# Designing a minibinder against a molybdopterin synthase sulfur carrier subunit

The target is the molybdopterin synthase sulfur carrier subunit from Gordonia.

Target sequence: MAERTVTVTYFAALADRTGCRREELAVADLTVGGLRAAVLERHGRDVGELARLSLVLTGDDLVNDDAASIDSIVDLLPPFAGG

Starting binder: MTIVERTKEELRKKLGPDVEYLKNEENPGLQPFLLKAGDRRFYILVQVEDDNLIRMGLMYRKDDDVSKEIDLEGLSAEDKIKIIADEVVEAVKN

Co-folded model of the target and the binder:
Amino acid sequence: MAERTVTVTYFAALADRTGCRREELAVADLTVGGLRAAVLERHGRDVGELARLSLVLTGDDLVNDDAASIDSIVDLLPPFAGG
Amino acid sequence: MTIVERTKEELRKKLGPDVEYLKNEENPGLQPFLLKAGDRRFYILVQVEDDNLIRMGLMYRKDDDVSKEIDLEGLSAEDKIKIIADEVVEAVKN
Repeated sequence: MAERTVTVTYFAALADRTGCRREELAVADLTVGGLRAAVLERHGRDVGELARLSLVLTGDDLVNDDAASIDSIVDLLPPFAGG
Repeated sequence: MTIVERTKEELRKKLGPDVEYLKNEENPGLQPFLLKAGDRRFYILVQVEDDNLIRMGLMYRKDDDVSKEIDLEGLSAEDKIKIIADEVVEAVKN
């Protein structure tokens, strides 16, 4: 268990579509892109596409760039449910 | 002063110096901002069209994590700002 692991909290439509509010994911990189790839692999295309539209909270930073660094605890914040 | 700036001012008045608006990523017509109180974080998303508040979203962690969306259409600008501020203050207290 020396792998890179991120605890993800899913809000709104992401929580609904994943069927979970919080889980741990193994990621290749501690970046937004690594997180999004792990979500896609874990939950499939529909969730993965919504995750790519979602903002990522990491620490005090609300980030959207795939290259942005993340911590081991993040929130995924999708756009309003109508989208 | 934009309606979003007026809303942030009202929040700062009600919450004091603990309101912090750091590193926001914005989409056209959608303006997110991060509020922190101690180690807690609150996301406020506002939908704005022509300097008019249409809708707000509020997301934060609690025992059962909270996601809330409020339709603001049909209200005065003052009432919209008050509703947003009251919702955020209540979340911070809770």

All the structures and binding outcomes here come from computation, and none has been measured.

Step 1. The K23→Q/L30→D form of the binder is predicted to grip the target about as tightly as the starting design, which is our baseline. In the binder's second strand, L30 lies against the target's F80, a contact that the short, charged aspartate gives up. The loop residue K23 only grazes the target's L62, and glutamine makes no lasting contact. The binder's N24 takes over from P32 against L62, which may offset some of the loss. The baseline stays.

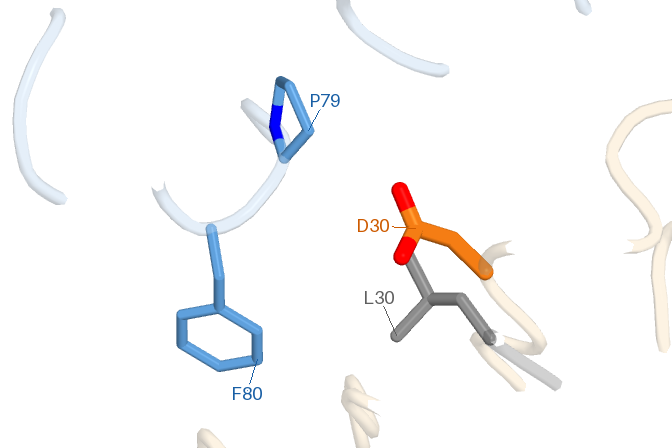
L30→D near the target's P79 and F80, with the old side chain in gray, the new one in orange and target residues in blue. Only one of the repeated predictions is pictured each time, with dashes for its possible hydrogen bonds; the discussion ignores those that don't recur across predictions.

Step 2. If E69→S is introduced, binding is expected to weaken. E69 sits in a binder loop and rests against the target's F80. Serine may be too short to do the same, but the variant has no reliable modelled placement against which to check that idea. The change is dropped.

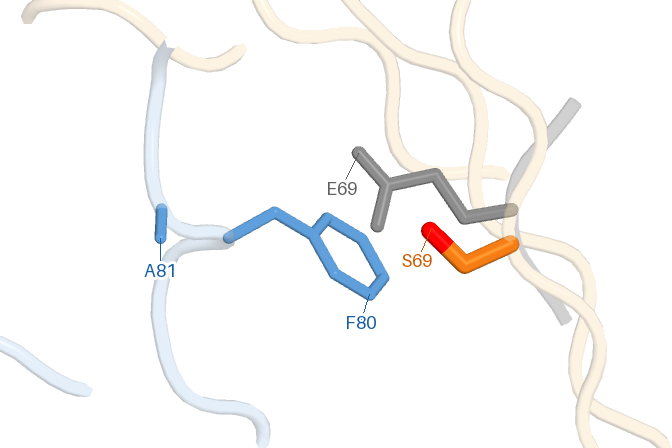
E69→S near the target's F80 and A81.

Step 3. R41→A/R61→F leaves the design a weaker binder in the prediction. In the baseline, R41 on the third strand forms a salt bridge with the target's D60, and R61 on the fourth hydrogen-bonds to the target's T9. Neither new side chain can make those polar interactions. The variant's position on the target is uncertain, and we cannot tell which change costs more. Both arginines stay.

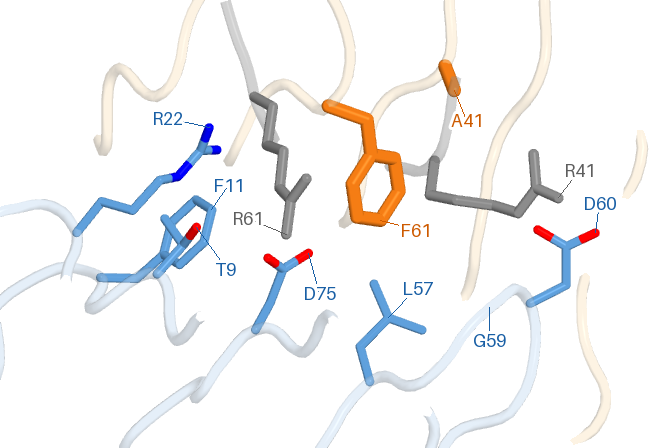
R41→A/R61→F, with target residues including T9, F11, D60 and D75.

Step 4. Were the binder to take on L30→H/R61→L/S67→L, the predicted result would be little change in binding. H30 trades the target's F80 for L55 and P79. L61 loses the hydrogen bond to the target's T9 and just brushes R22, while L67 still touches the target's A12 but cannot hydrogen-bond to its backbone as serine does. Those hydrogen bonds look dispensable, at least in this combination, which hints that R41 matters more in step 3. Nothing is carried forward.

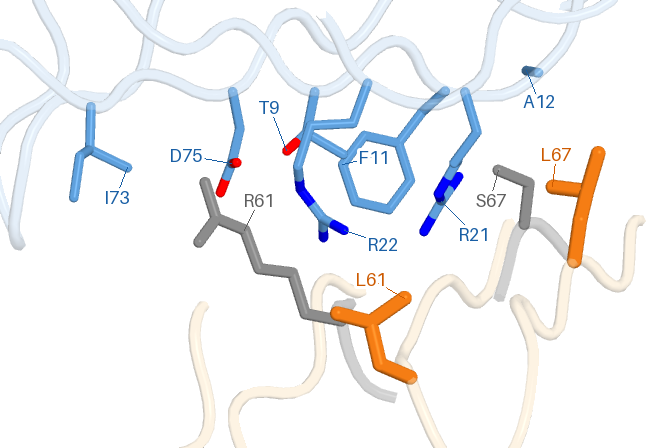
R61→L/S67→L, with target residues including T9, A12 and R22.

Step 5. Carrying K23→N, the binder is predicted to bind much like the baseline. The lysine's glancing contact with the target's L62 disappears, and the binder's N24 again replaces P32 against that leucine. Position 23 appears to contribute little, and we keep the baseline.

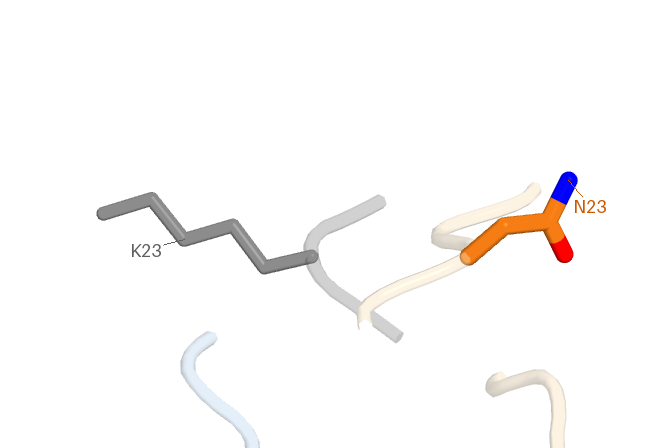
K23→N, with the old binder laid onto the new pose and no target residue near enough to draw.

Step 6. A quick pass on L34→H/E69→D suggests that it hurts predicted binding. L34, in the binder's second strand, makes a hydrophobic contact with the target's L57, for which a more polar histidine may be a poor fit. Aspartate also shortens the side chain that reaches the target's F80 from position 69. The model cannot place this variant with confidence, so either could be responsible, and both are discarded.

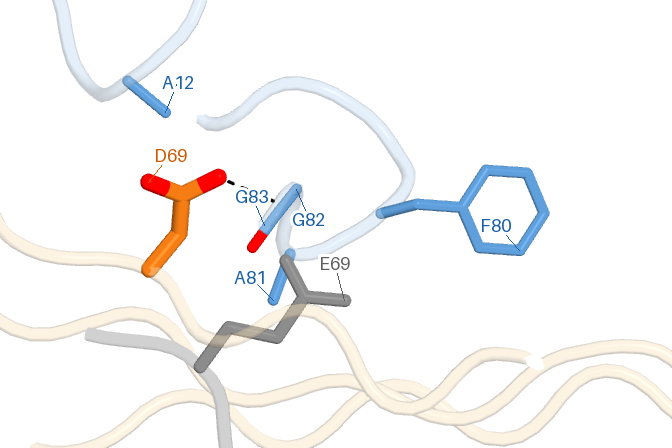
E69→D near the target's A12 and F80 through G83.

Step 7. The R55→Y form is predicted to grip the target more tightly. From the binder's fourth strand, R55 touches only the target's F80. Tyrosine lies along F80, A81 and G82 in the target's C-terminal tail and hydrogen-bonds to the G82 backbone. A flat ring with a hydroxyl plausibly suits this stretch, where small residues leave the backbone exposed. The binder's L30 also gains the target's P79 and Q47 gains F80, although contacts with L62, L57 and A12 are lost elsewhere. This becomes the baseline.

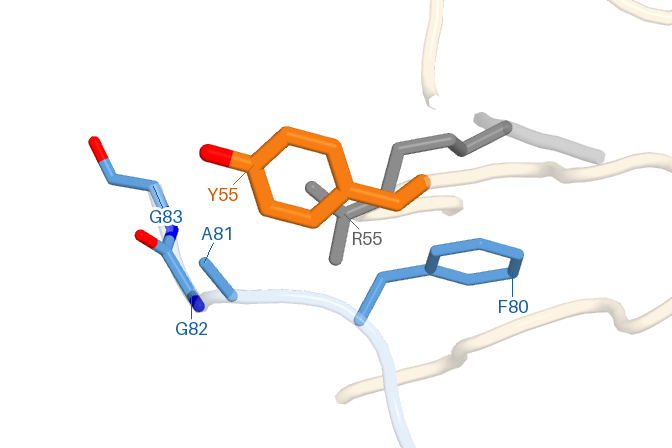
R55→Y beside the target's F80, A81, G82 and G83.

Step 8. With E26→S/L30→S introduced, binding is expected to weaken sharply. In the baseline, the binder's loop residue E26 leans on the target's N64, and L30 covers the target's L55 and P79. Serine offers little surface at either site, and no dependable pose emerges. Since L30 is replaceable in steps 1 and 4, the cost may come from position 26, from shrinking both together, or from the new baseline relying more on L30. We keep neither change.

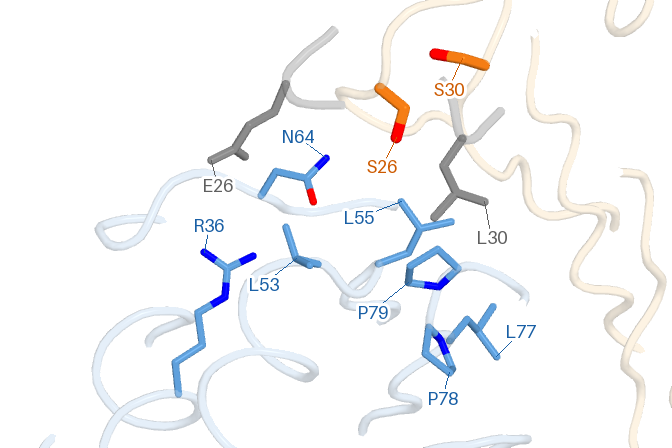
E26→S/L30→S laid onto the earlier design's pose, with target residues including L55, N64 and P79.

Step 9. R6→F/D71→T makes the design a far stronger binder in the model. On the fifth strand, D71 has no stable contact, whereas threonine settles against the target's F80. Swapping a charge for a methyl-bearing side chain that favors strands makes sense beside an aromatic ring. Position 6, in the first helix, stays off the target before and after, though an indirect effect is possible. The binder's Y43 and R61 also gain the target's F11, and its D64 reaches the target's R22. Both changes enter the baseline and share the credit.

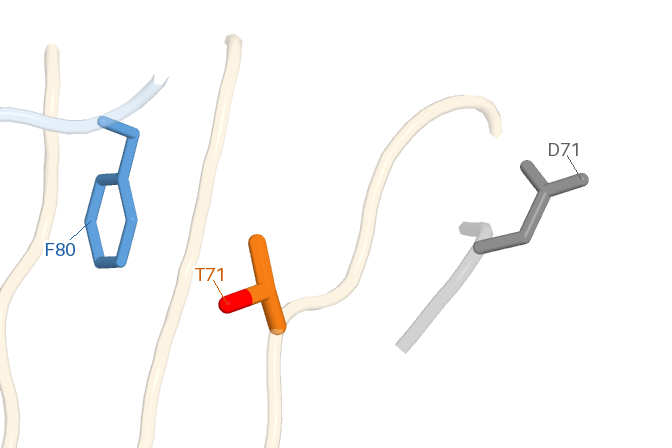
D71→T beside the target's F80, with the old binder laid onto the new pose.

Step 10. Were the binder to take on Q47→E/Y55→R/E69→D, the result would be a predicted improvement in binding. E47, in the third strand, stays against the target's F80 but loses glutamine's hydrogen bond to its backbone. The restored R55 also holds F80, and hydrogen-bonds to the backbone of G82 where tyrosine has been engaging A81. D69 keeps the target's A12 but gives up a hydrogen bond to it, contact with F11 and a salt bridge with R21. These losses make the gain hard to explain, though elsewhere the binder's L30 regains F80 and R41 adds a salt bridge with the target's D75. All three changes carry forward.

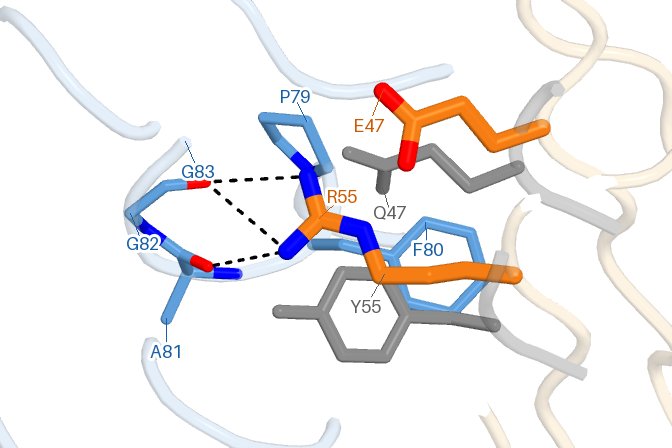
Q47→E/Y55→R along the target's tail, from P79 to G83.

Step 11. Carrying V46→I, the binder is expected to bind like the baseline. Both residues only skim the target's F80 from the third strand. Neighboring side chains in a strand point to opposite faces, so the extra carbon probably faces away from the surface that L45 and E47 present. Valine stays.

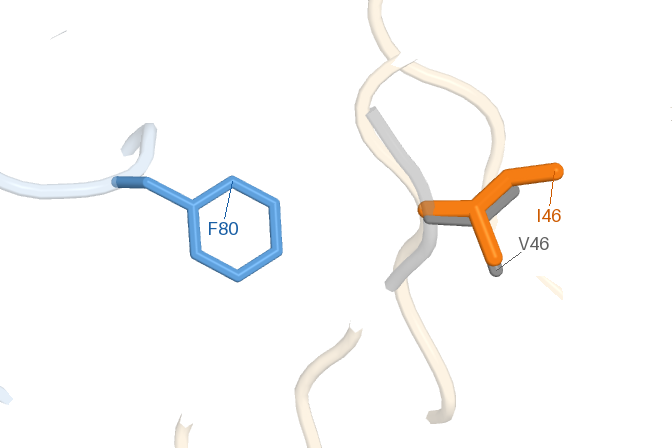
V46→I near the target's F80.

Step 12. On a quick pass, P32→K/K36→Q/R61→H seems to hurt predicted binding badly. In the second strand, K32 keeps proline's contact with the target's L55 but not with L62, and Q36 loses both the packing and the salt bridge that lysine makes with the target's D60. H61 still sits against the target's T9 and F11. The binder's E26 and L30 also lose contacts. The missing salt bridge and a new charge beside the target's leucines are plausible causes, but neither is tested alone. The baseline stands.

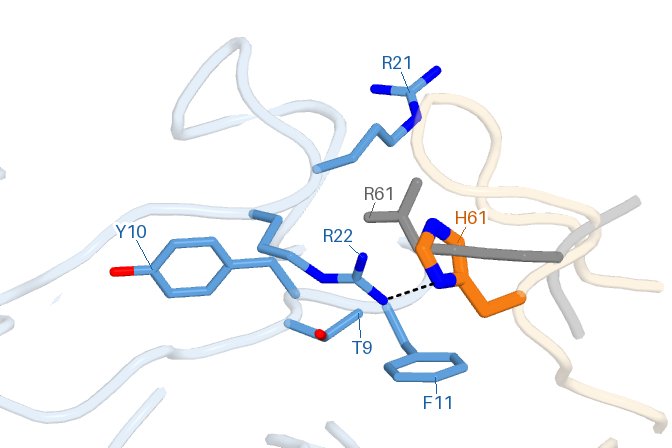
R61→H, with target residues including T9, F11 and R22.

Step 13. The R41→Y/G57→Y form is predicted to grip the target far less tightly. The binder's R41 forms salt bridges with the target's D60 and D75 and hydrogen-bonds to the backbone of G59, a network that neutral tyrosine cannot reproduce. G57, in the fourth strand, lies just within reach of the target's F80, so a large ring there may crowd it. There is no trustworthy pose to confirm either explanation, and both changes are dropped.

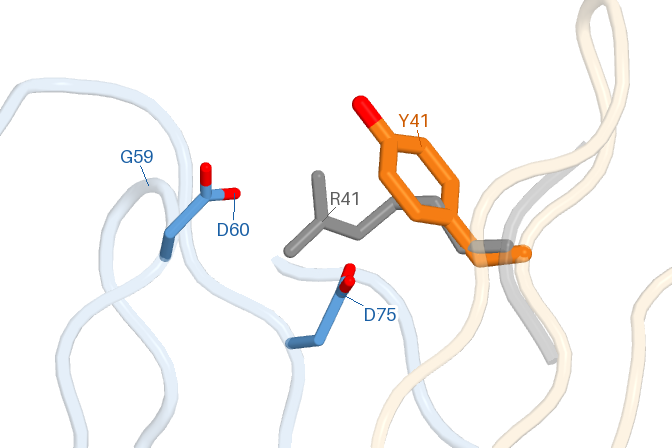
R41→Y laid onto the earlier design's pose, near the target's G59, D60 and D75.

Step 14. If E26→K/R40→Y is introduced, binding is expected to improve. K26 rests on the target's N64 just as glutamate does, suggesting that reach matters more than the sign of the charge there. Position 40, in the third strand, has no lasting target contact in either form. The new contacts are elsewhere: the binder's D64 meets the target's R22, and V66 meets F11 and R21. How the changes bring this about is unclear, but both join the baseline.

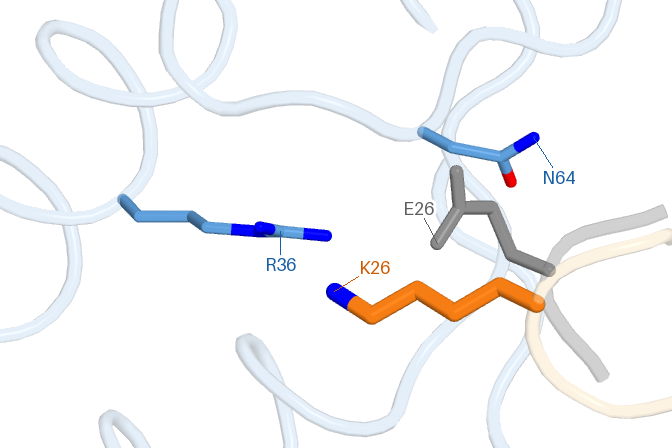
E26→K near the target's R36 and N64.

Step 15. K23→E/S67→Q leaves the design about as good a binder, by prediction. Position 23 still grazes the target's L62 despite the reversed charge, and Q67 loses only serine's faint contact with the target's R21. The binder's R61 stops packing against the target's D75, with no evident cost. Both loop positions look peripheral, and the baseline is unchanged.

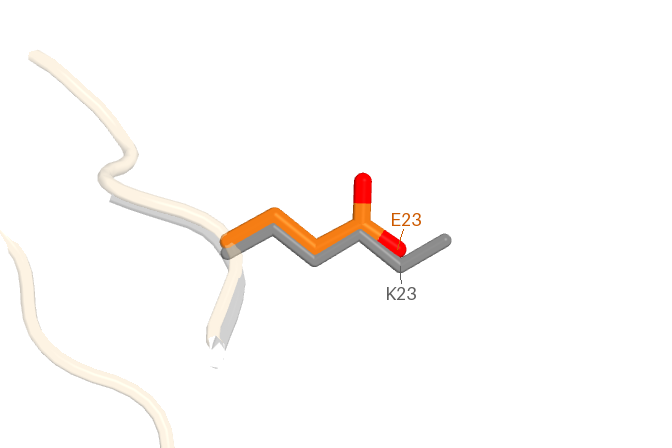
K23→E, with no target residue close enough to appear.

Step 16. Were the binder to take on R55→Y/Y60→E, the result would be a large predicted loss of binding. Tyrosine at 55 touches the target's F80, as arginine does, without the wider tail contacts of step 7. Position 60, also in the fourth strand, only brushes the target's F11 either way. The binder's L30 loses F80, but N24 and E47 gain hydrogen bonds, so the contacts hardly explain the drop. Because R55→Y helps by itself earlier, Y60→E is the likelier suspect, perhaps through destabilizing the binder's sheet, though the surrounding sequence has changed too. Neither is kept.

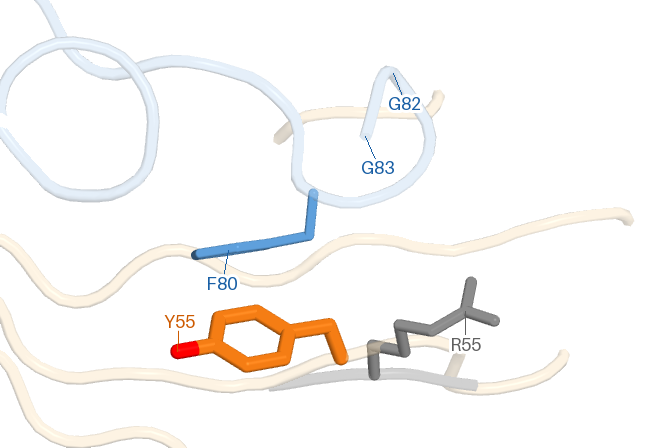
R55→Y near the target's F80, G82 and G83.

Step 17. Carrying E47→K/S67→T, the binder is predicted to bind worse than the baseline. K47 lies against the target's F80 as glutamate does, and T67 swaps a marginal contact with the target's R21 for packing on F11. The contacts offer no clear reason. Position 67 accepts other residues in steps 4 and 15, which points tentatively to the charge reversal at 47, perhaps because it sits near the binder's own R55. Both changes are set aside.

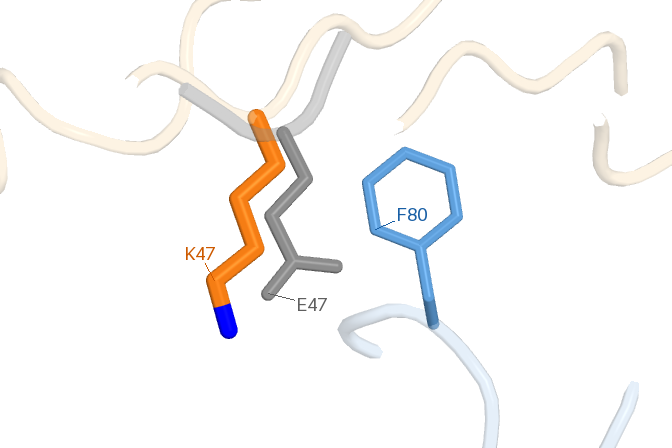
E47→K beside the target's F80.

The best design overall is the one from step 14, which has a confidently modelled interface and is predicted to bind far better than the start. It carries R6→F/E26→K/R40→Y/Q47→E/E69→D/D71→T, with position 55 back at its original arginine.

Final binder: MTIVEFTKEELRKKLGPDVEYLKNEKNPGLQPFLLKAGDYRFYILVEVEDDNLIRMGLMYRKDDDVSKDITLEGLSAEDKIKIIADEVVEAVKN

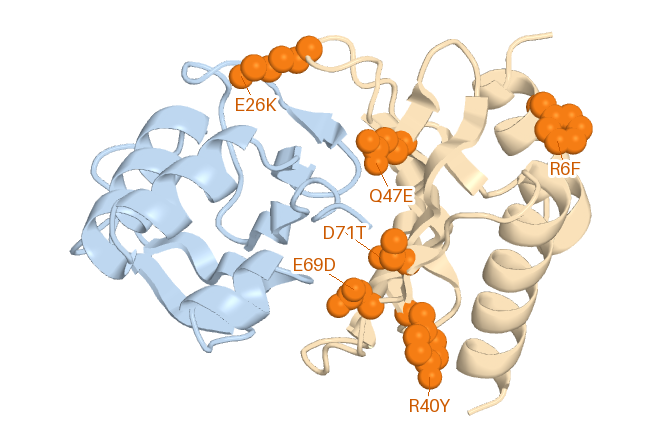
The whole final complex, with the target in pale blue, the binder in pale orange and the side chains that differ from the start as orange spheres.

What does this target want? The predictions favor a binder sheet that covers its hydrophobic surface and surrounds F80 in its tail. The binder's L30, L45, E47, R55 and T71 all meet that ring, the charged ones presumably through their carbon-rich stems. Tyrosine can also serve at 55, depending on the rest of the sequence. The binder's L30, P32, Y43, L45 and M59 supply nonpolar or aromatic surface across the target's F11, L55, L57, L62 and L77, with Y43 also hydrogen-bonding to D75.

For the target's acidic D60 and D75, the predictions favor long, positive side chains. The binder's K36 and R41 pair with D60, and R61 pairs with D75, although 61 looks more replaceable. At the edges, they favor a long side chain at 26 to reach the target's N64, and the binder's D64, V66 and D69 against the target's R22, R21 and A12. Binder positions 23, 46 and 67 appear tolerant.

The predictions argue against serine at 69. They also disfavor combinations that remove the charge at 36 or 41, shrink both 26 and 30, or introduce histidine at 34, a bulky ring at 57, glutamate at 60 or lysine at 47. Apart from the serine at 69, each of these warnings comes from changes made together, so the blame on any one residue remains an inference.